The target was the swarming motility protein SwrAA, from Bacillaceae.

Target sequence: MKKTSYQRELVYQGLVDEMSSVVSQLNAQASYSKYIRLFCMYLANYTAKSTIDEIDQSCVKDYFKYLTKSHKRLSITLSDIKKSMQMISDALQIDFDQSINDFSMTNSDLWNNLK

Starting minibinder: SLKKEIEKIYEKNAEIIIKKAKEGKKAEAERQLEEGKKEIEAKAKGKIVKEITDKLDDILFEGTYMYILNQ

In silico complex, binder last:
Amino acid sequence: MKKTSYQRELVYQGLVDEMSSVVSQLNAQASYSKYIRLFCMYLANYTAKSTIDEIDQSCVKDYFKYLTKSHKRLSITLSDIKKSMQMISDALQIDFDQSINDFSMTNSDLWNNLK
Amino acid sequence: SLKKEIEKIYEKNAEIIIKKAKEGKKAEAERQLEEGKKEIEAKAKGKIVKEITDKLDDILFEGTYMYILNQ
């Protein structure tokens, strides 16, 4: 079921508030703010999730697929994707395995495939 | 094929919508969204219309939030 624009905005803000709270507890600098907002936009727009407790490894894997697929449209860089991965690993304590390292290498190939 | 035509219409409109929304030109992006929906409705019927127009709505939301994110 598709959320209305108003519903997406409410979910987005709630997720941003929760994520910001979690990140503030990590001794992290405010440098994660952009990546928190990007992730929460994705969750509000493309998932039925509305709370941090609903985020699992499958959700995070799908998010990174979205970032690699959509990077041109979003005007985001490989550095943005790497910092997004770092933020999520730190905040949600979701273990990344060898396949997530492969996403990082695939991001480089994606830039080359634009030719 | 009709599927390929619908995909081209989607891609054309999505590109313009996201560009305008990311520039903060929300009213222009919304007008392009409405024109894109009409174009899809003229070419397609049934549930594929909703599927594609829902994707265009997603693109507008993305662009709007990318604008906010970069402020």

Every structure and binding outcome here was computed, and none was measured in an experiment.

We began with E62K+Y65R, on the binder's third helix. E62 had hydrogen-bonded to target Y46 and Y66, formed a salt bridge with R73, and touched M41 and L74, while binder Y65 lay against target Y12 and M41. On a quick pass, the pair seemed to hurt predicted binding badly. The model found no reliable placement, plausibly because a positive charge now faced target R73, though either substitution could have contributed.

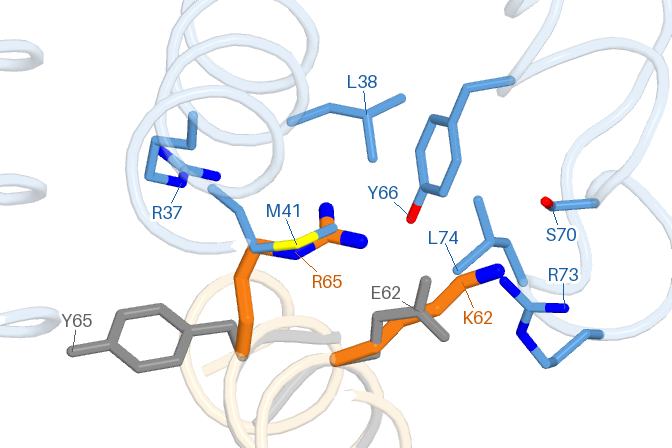
E62K+Y65R overlaid on the earlier pose near target M41, Y66 and R73, with old side chains gray, new ones orange and target residues blue. Throughout, dashed lines are the polar contacts of just the one model drawn; the discussion ignores those that don't recur across predictions.

Round two was K22W+D54E. K22, on the binder's first helix, had hydrogen-bonded to target S75 and the backbone of R73, and D54, on the third, touched target K2. This pair was flagged as probably looser in the model than the start. The tryptophan rested on target L74 and S75, the glutamate still met K2, and binder L69 lost its backbone hydrogen bond to target R37. Tryptophan's bulk may have been awkward here.

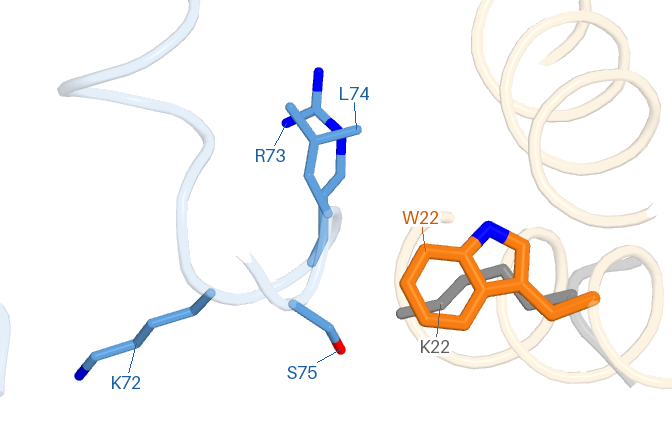
K22W beside target R73, L74 and S75.

Next, Y65M replaced the ring lying against target Y12 and M41. Predicted affinity roughly held, and we kept the start. The binder shifted, with methionine meeting target L38, M41 and Y66. Binder I18 and K22 lost their contacts, while K26, T64 and I68 reached target E9, M41 and R37, respectively, so gains may have offset losses.

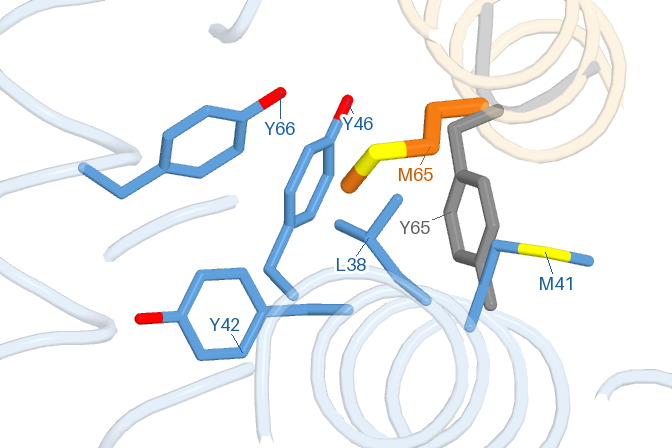
Y65M near target L38, M41 and Y66, with the old binder overlaid on the new pose.

Y65W put a larger ring at that same spot by target Y12 and M41. A quick look suggested it hurt computed binding. Tryptophan kept both partners and added target E9, but binder M66 came away from target L38. The wider ring perhaps disturbed its neighbour's fit.

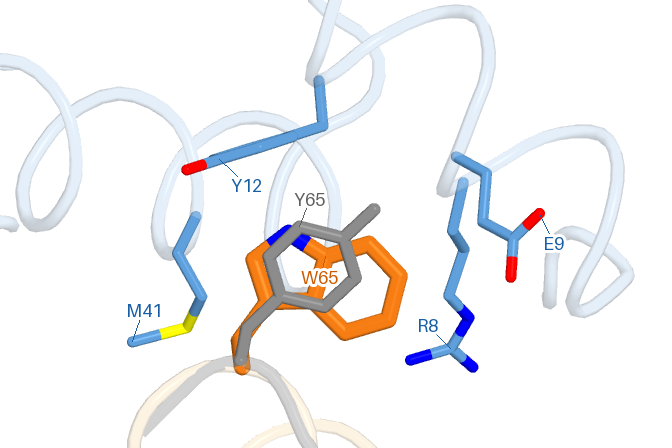
Y65W among target E9, Y12 and M41.

Round five, F61S+E62M, changed the third-helix phenylalanine lying on target R8, M41 and N45, along with the glutamate bonded to target Y46, Y66 and R73. The prediction flagged it as probably far looser than the start, and no dependable complex emerged. Serine offers little packing surface and methionine has no charge, so either loss might have been responsible.

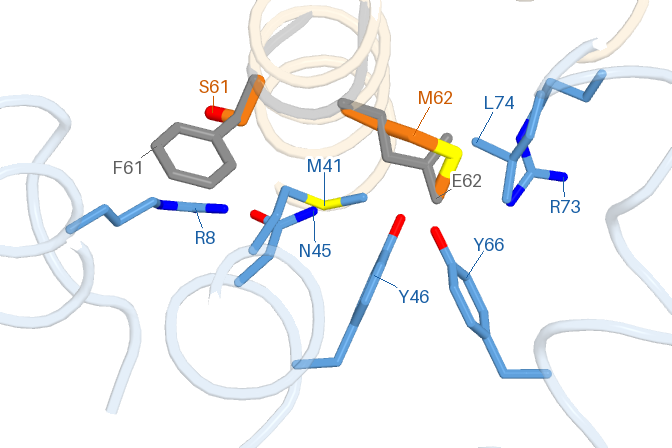
F61S+E62M overlaid on the earlier pose near target R8, N45, Y46 and R73.

Then came Y65L+M66S. The tyrosine had covered target Y12 and M41, and the adjacent methionine target L38 and L74. At first pass, modelled binding seemed to suffer greatly. The binder could not be placed with confidence, possibly because shrinking both side chains removed too much hydrophobic surface.

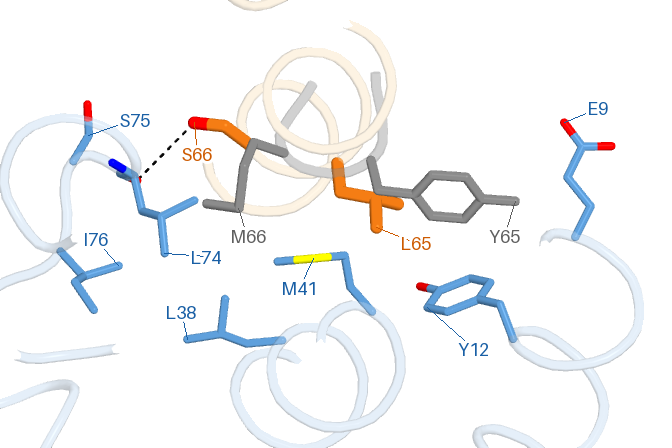
Y65L+M66S near target Y12, L38, M41 and L74.

In round seven, E62I changed only the glutamate linking target Y46, Y66 and R73. As a result, predicted affinity fell steeply, again without a trustworthy pose. Isoleucine can form neither side-chain hydrogen bonds nor a salt bridge, which suggested that this polar network anchored the interface.

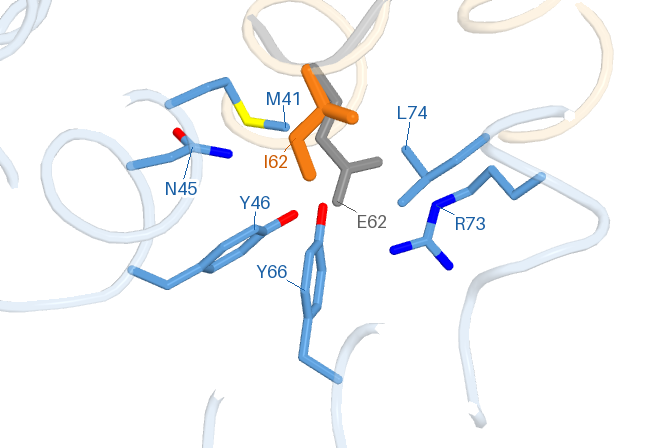
E62I overlaid on the earlier pose among target Y46, Y66 and R73.

Round eight tried I68R, near the end of the third helix, where isoleucine had made no lasting contact with the target. A quick pass indicated that it helped predicted binding. The arginine formed a salt bridge with target E9, although binder L69 lost touch with target L38. A long, positive side chain apparently reached a charge that had gone unused. We carried I68R forward in the best design so far.

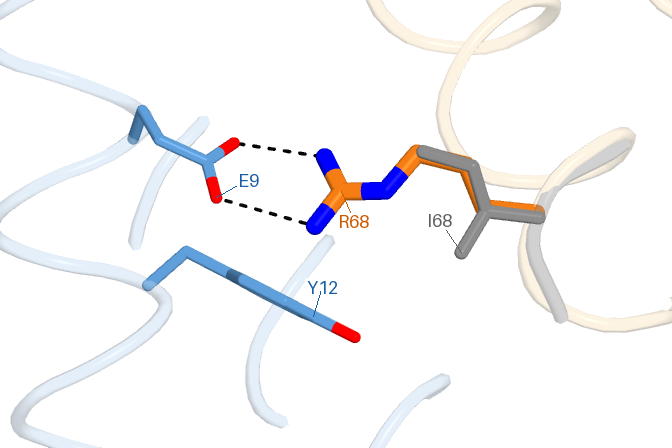
I68R beside target E9 and Y12.

On that background, E62F placed an aromatic ring where glutamate had bonded to target Y46, Y66 and R73. It was flagged as probably much looser in the model than the best design so far. No convincing arrangement was found, which fitted the idea that hydrophobic bulk could not stand in for the carboxylate.

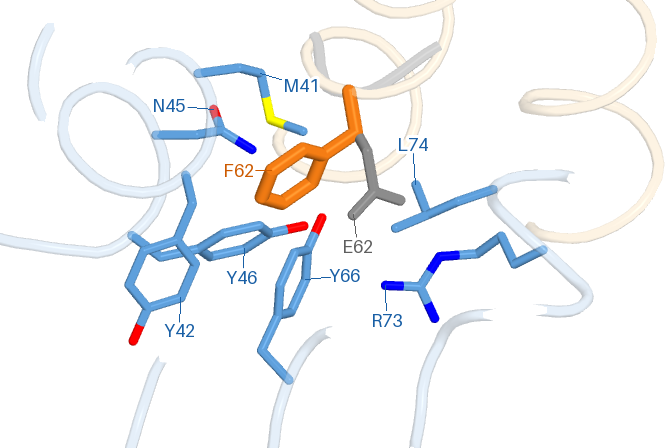
E62F overlaid on the earlier pose among target Y46, Y66 and R73.

Round ten moved to the first helix with I18L, where isoleucine had leaned on target R73. With this substitution, expected affinity decreased. Leucine still touched R73, but binder M66 lost target L38, and binder L69 lost its backbone hydrogen bond to target R37. The different branching may have nudged the way the helices sat.

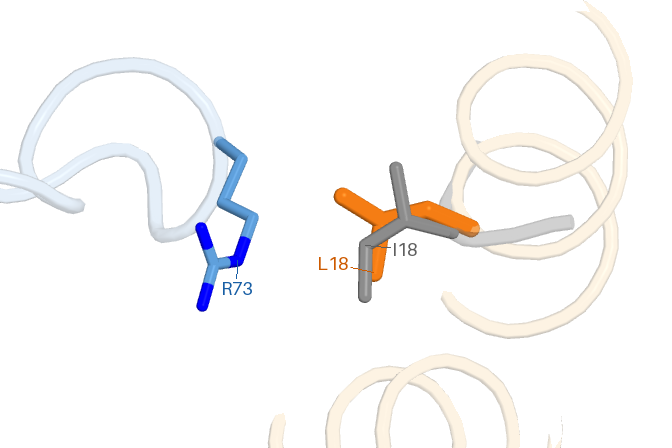
I18L beside target R73.

I18A then trimmed that same isoleucine, next to target R73, to a methyl group. On a quick reading, it seemed to help modelled binding. Alanine kept the contact and nothing new appeared, so the contacts did not explain the gain, though a small residue might have eased crowding. I18A joined I68R in the best design so far.

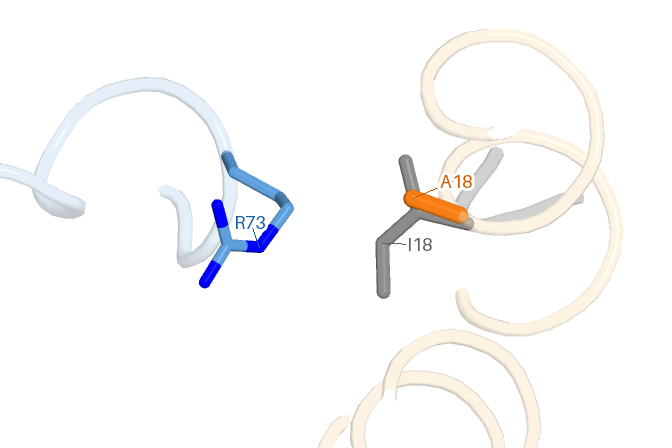
I18A beside target R73.

Round twelve was K22M+D57E. The lysine had hydrogen-bonded to target S75 and the R73 backbone, while D57, on the binder's third helix, had no regular target partner. The prediction flagged the pair as probably tighter than the best design so far. Methionine settled against target L74, glutamate just grazed target K2, and binder Y65 gained a hydrogen bond to the backbone of target E9. Flexible hydrophobic packing may have suited L74, but neither substitution was tested alone. Both were carried forward.

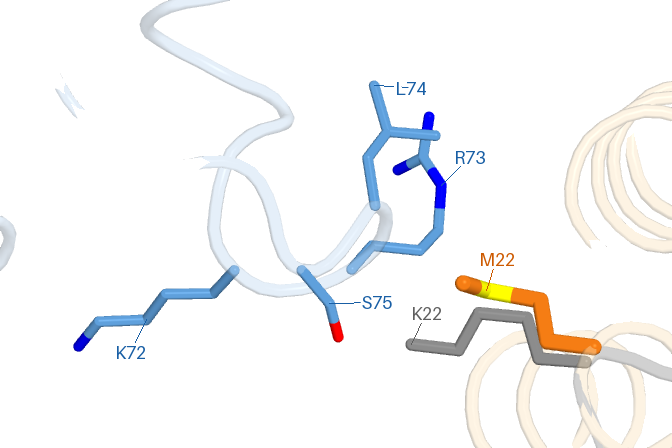
K22M near target R73, L74 and S75.

I59A+Y65L followed, both on the third helix. I59 had rested against target R73, and binder Y65 by now hydrogen-bonded to target E9 as well as touching Y12 and M41. As a result of the pair, computed affinity dropped sharply. Alanine no longer reached the target, and leucine kept the packing without the hydrogen bonds. Binder F61 also traded target S5 for N45. Losing either the R73 contact or the E9 bonds could have mattered.

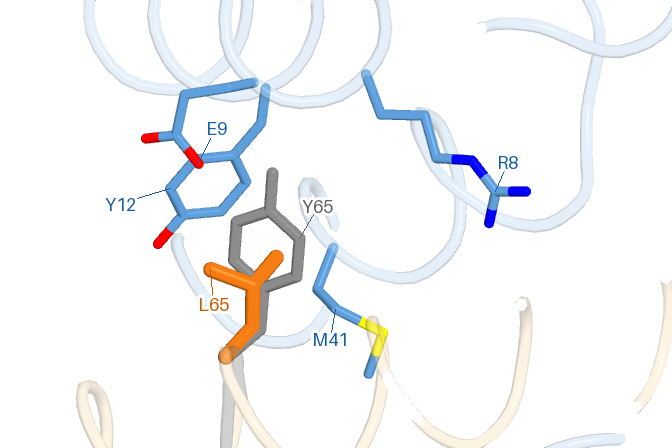
Y65L among target E9, Y12 and M41.

Round fourteen, L69E, changed a leucine near the binder's C-terminus that had nestled among target K34, R37 and L38, with a backbone hydrogen bond to R37. A quick pass suggested severe harm to predicted binding. Glutamate made a salt bridge with target R37 and a hydrogen bond to Y12, but gave up K34, L38 and the backbone bond. The new polar contacts apparently could not repay the lost nonpolar packing.

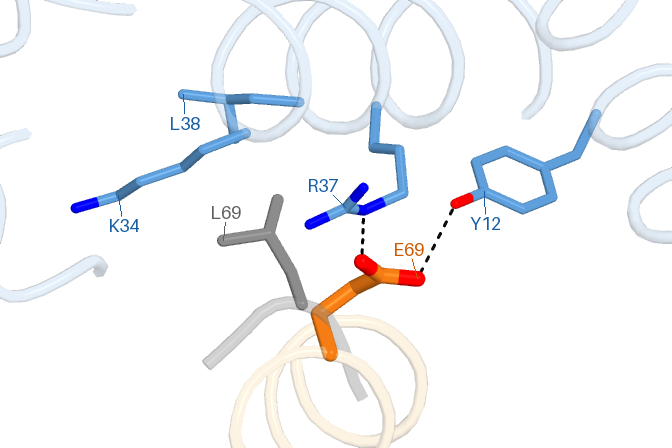
L69E among target Y12, K34, R37 and L38.

Next was D54W+M66I. The aspartate had touched target K2 and made a backbone hydrogen bond with it, while the methionine spanned target L38 and L74. The model flagged this as probably far looser than the best design so far. Tryptophan met K2 without the bond, and isoleucine reached only L74. Binder I59, F61 and E62 lost contact with target R73, S5 and L74, respectively, suggesting that one or both substitutions unsettled the whole helix.

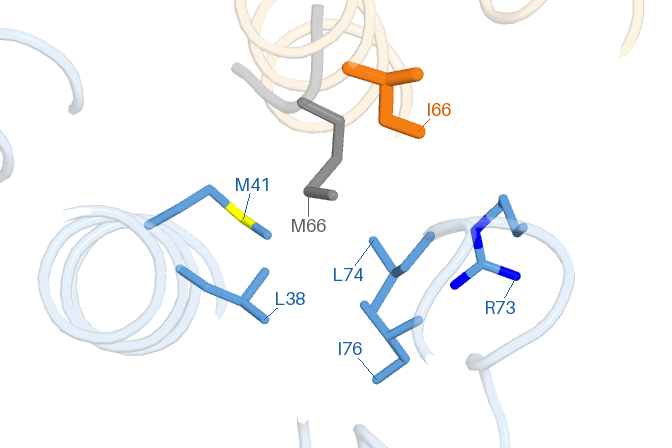
M66I near target L38, M41 and L74.

Round sixteen took D54E alone, lengthening the acid beside target K2. Following this substitution, predicted affinity held about level, and we kept aspartate. Glutamate still touched K2 without the backbone hydrogen bond, so that bond seemed dispensable. This also pointed toward K22W as the trouble in round two, although the background differed.

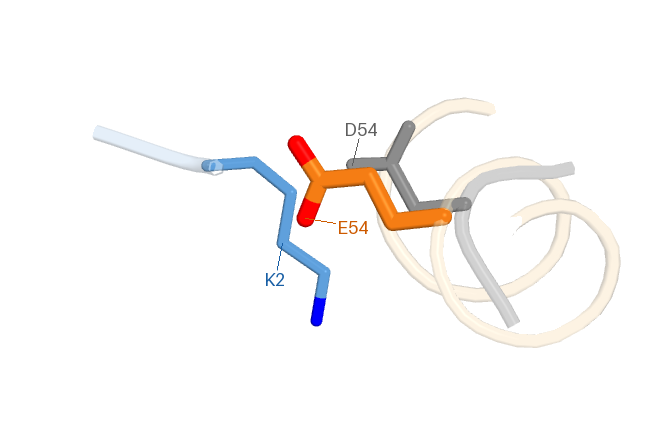
D54E beside target K2.

F61Q+E62Q then put amides in place of the ring on target S5 and R8 and the acid bonded to target Y46, Y66 and R73. At a quick look, computed binding seemed greatly weakened, and the model settled on no credible pose. Glutamine has nearly glutamate's shape, hinting that the charge mattered, but the simultaneous loss of the ring left that uncertain.

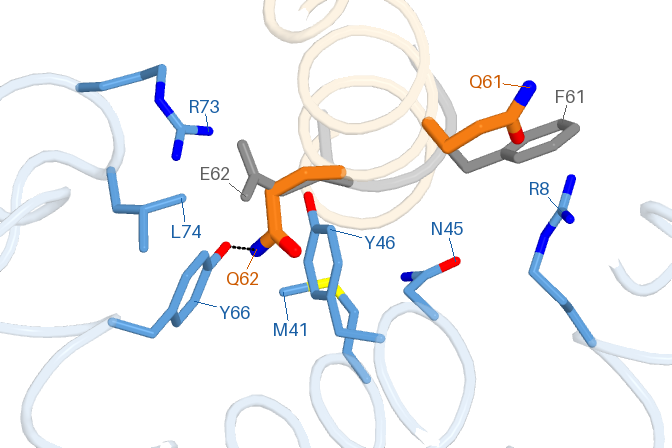
F61Q+E62Q near target R8, Y46, Y66 and R73.

Round eighteen, Y65K, replaced the tyrosine that bonded to target E9 and covered Y12 and M41. It was flagged as probably looser, by prediction, than the best design so far. Lysine kept the packing and formed a salt bridge with target E9, but binder R68 lost its own bridge there, and binder F61 shifted its contacts. The two positive side chains may have competed for one acid.

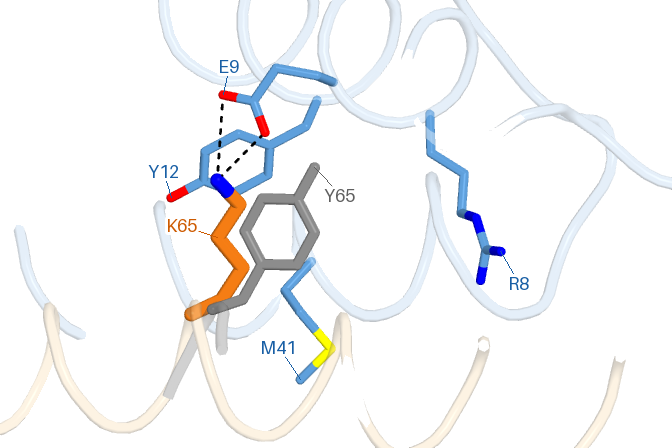
Y65K among target E9, Y12 and M41.

Round nineteen was F61Y+R68N. The phenylalanine had lain on target S5 and R8, and the arginine had paired with target E9. As a result of these substitutions, expected affinity decreased. Tyrosine kept the same partners, whereas asparagine made no sustained contact. The missing salt bridge was the likelier cause, though the added hydroxyl was not tested separately.

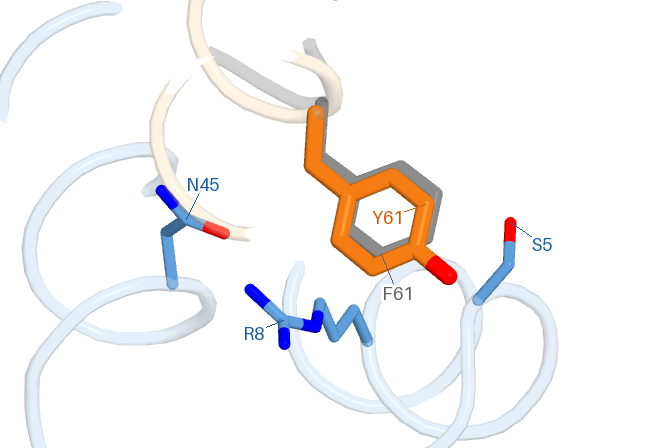
F61Y near target S5, R8 and N45.

The best design overall carried I18A+K22M+D57E+I68R, had a confidently modelled interface, and was predicted to bind far better than the start.

Its sequence was: SLKKEIEKIYEKNAEIIAKKAMEGKKAEAERQLEEGKKEIEAKAKGKIVKEITDKLEDILFEGTYMYRLNQ

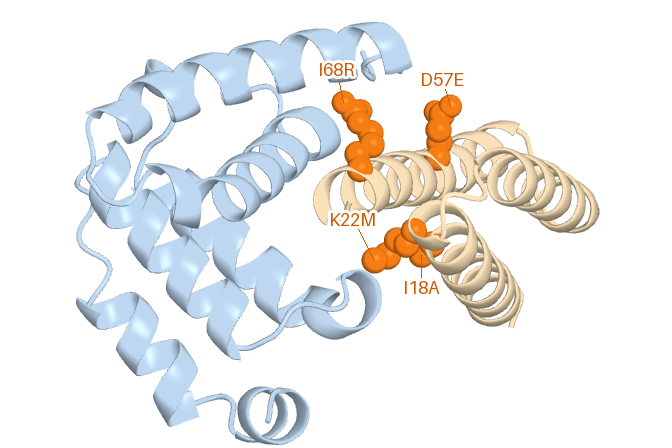
The final complex, with the target pale blue, the binder pale orange and side chains that differ from the start as orange spheres.

So what did this target want from a binder? Above all, the predictions favored glutamate at binder position 62, joining target Y46, Y66 and R73, and every variant without it fared far worse. Along the same helix, they favored leucine at 69 against target K34, R37 and L38, and arginine at 68 reaching target E9. Position 65 suited tyrosine, which could both pack and hydrogen-bond, although methionine was tolerated in a shifted pose. Binder I59, F61 and M66 seemed worth keeping as hydrophobic contacts, but were changed only in pairs. Either acid served at 54, and binder D58, which bridged to target K2 and R8, was never varied.

On the first helix, the predictions favored a small alanine at 18, and methionine at 22 when accompanied by glutamate at 57 on the third. They argued against hydrophobic replacements at 62, an acid at 69, tryptophan or lysine at 65, and leucine at 18. They also gave no reward for a new salt bridge that came at the cost of existing packing or another bridge.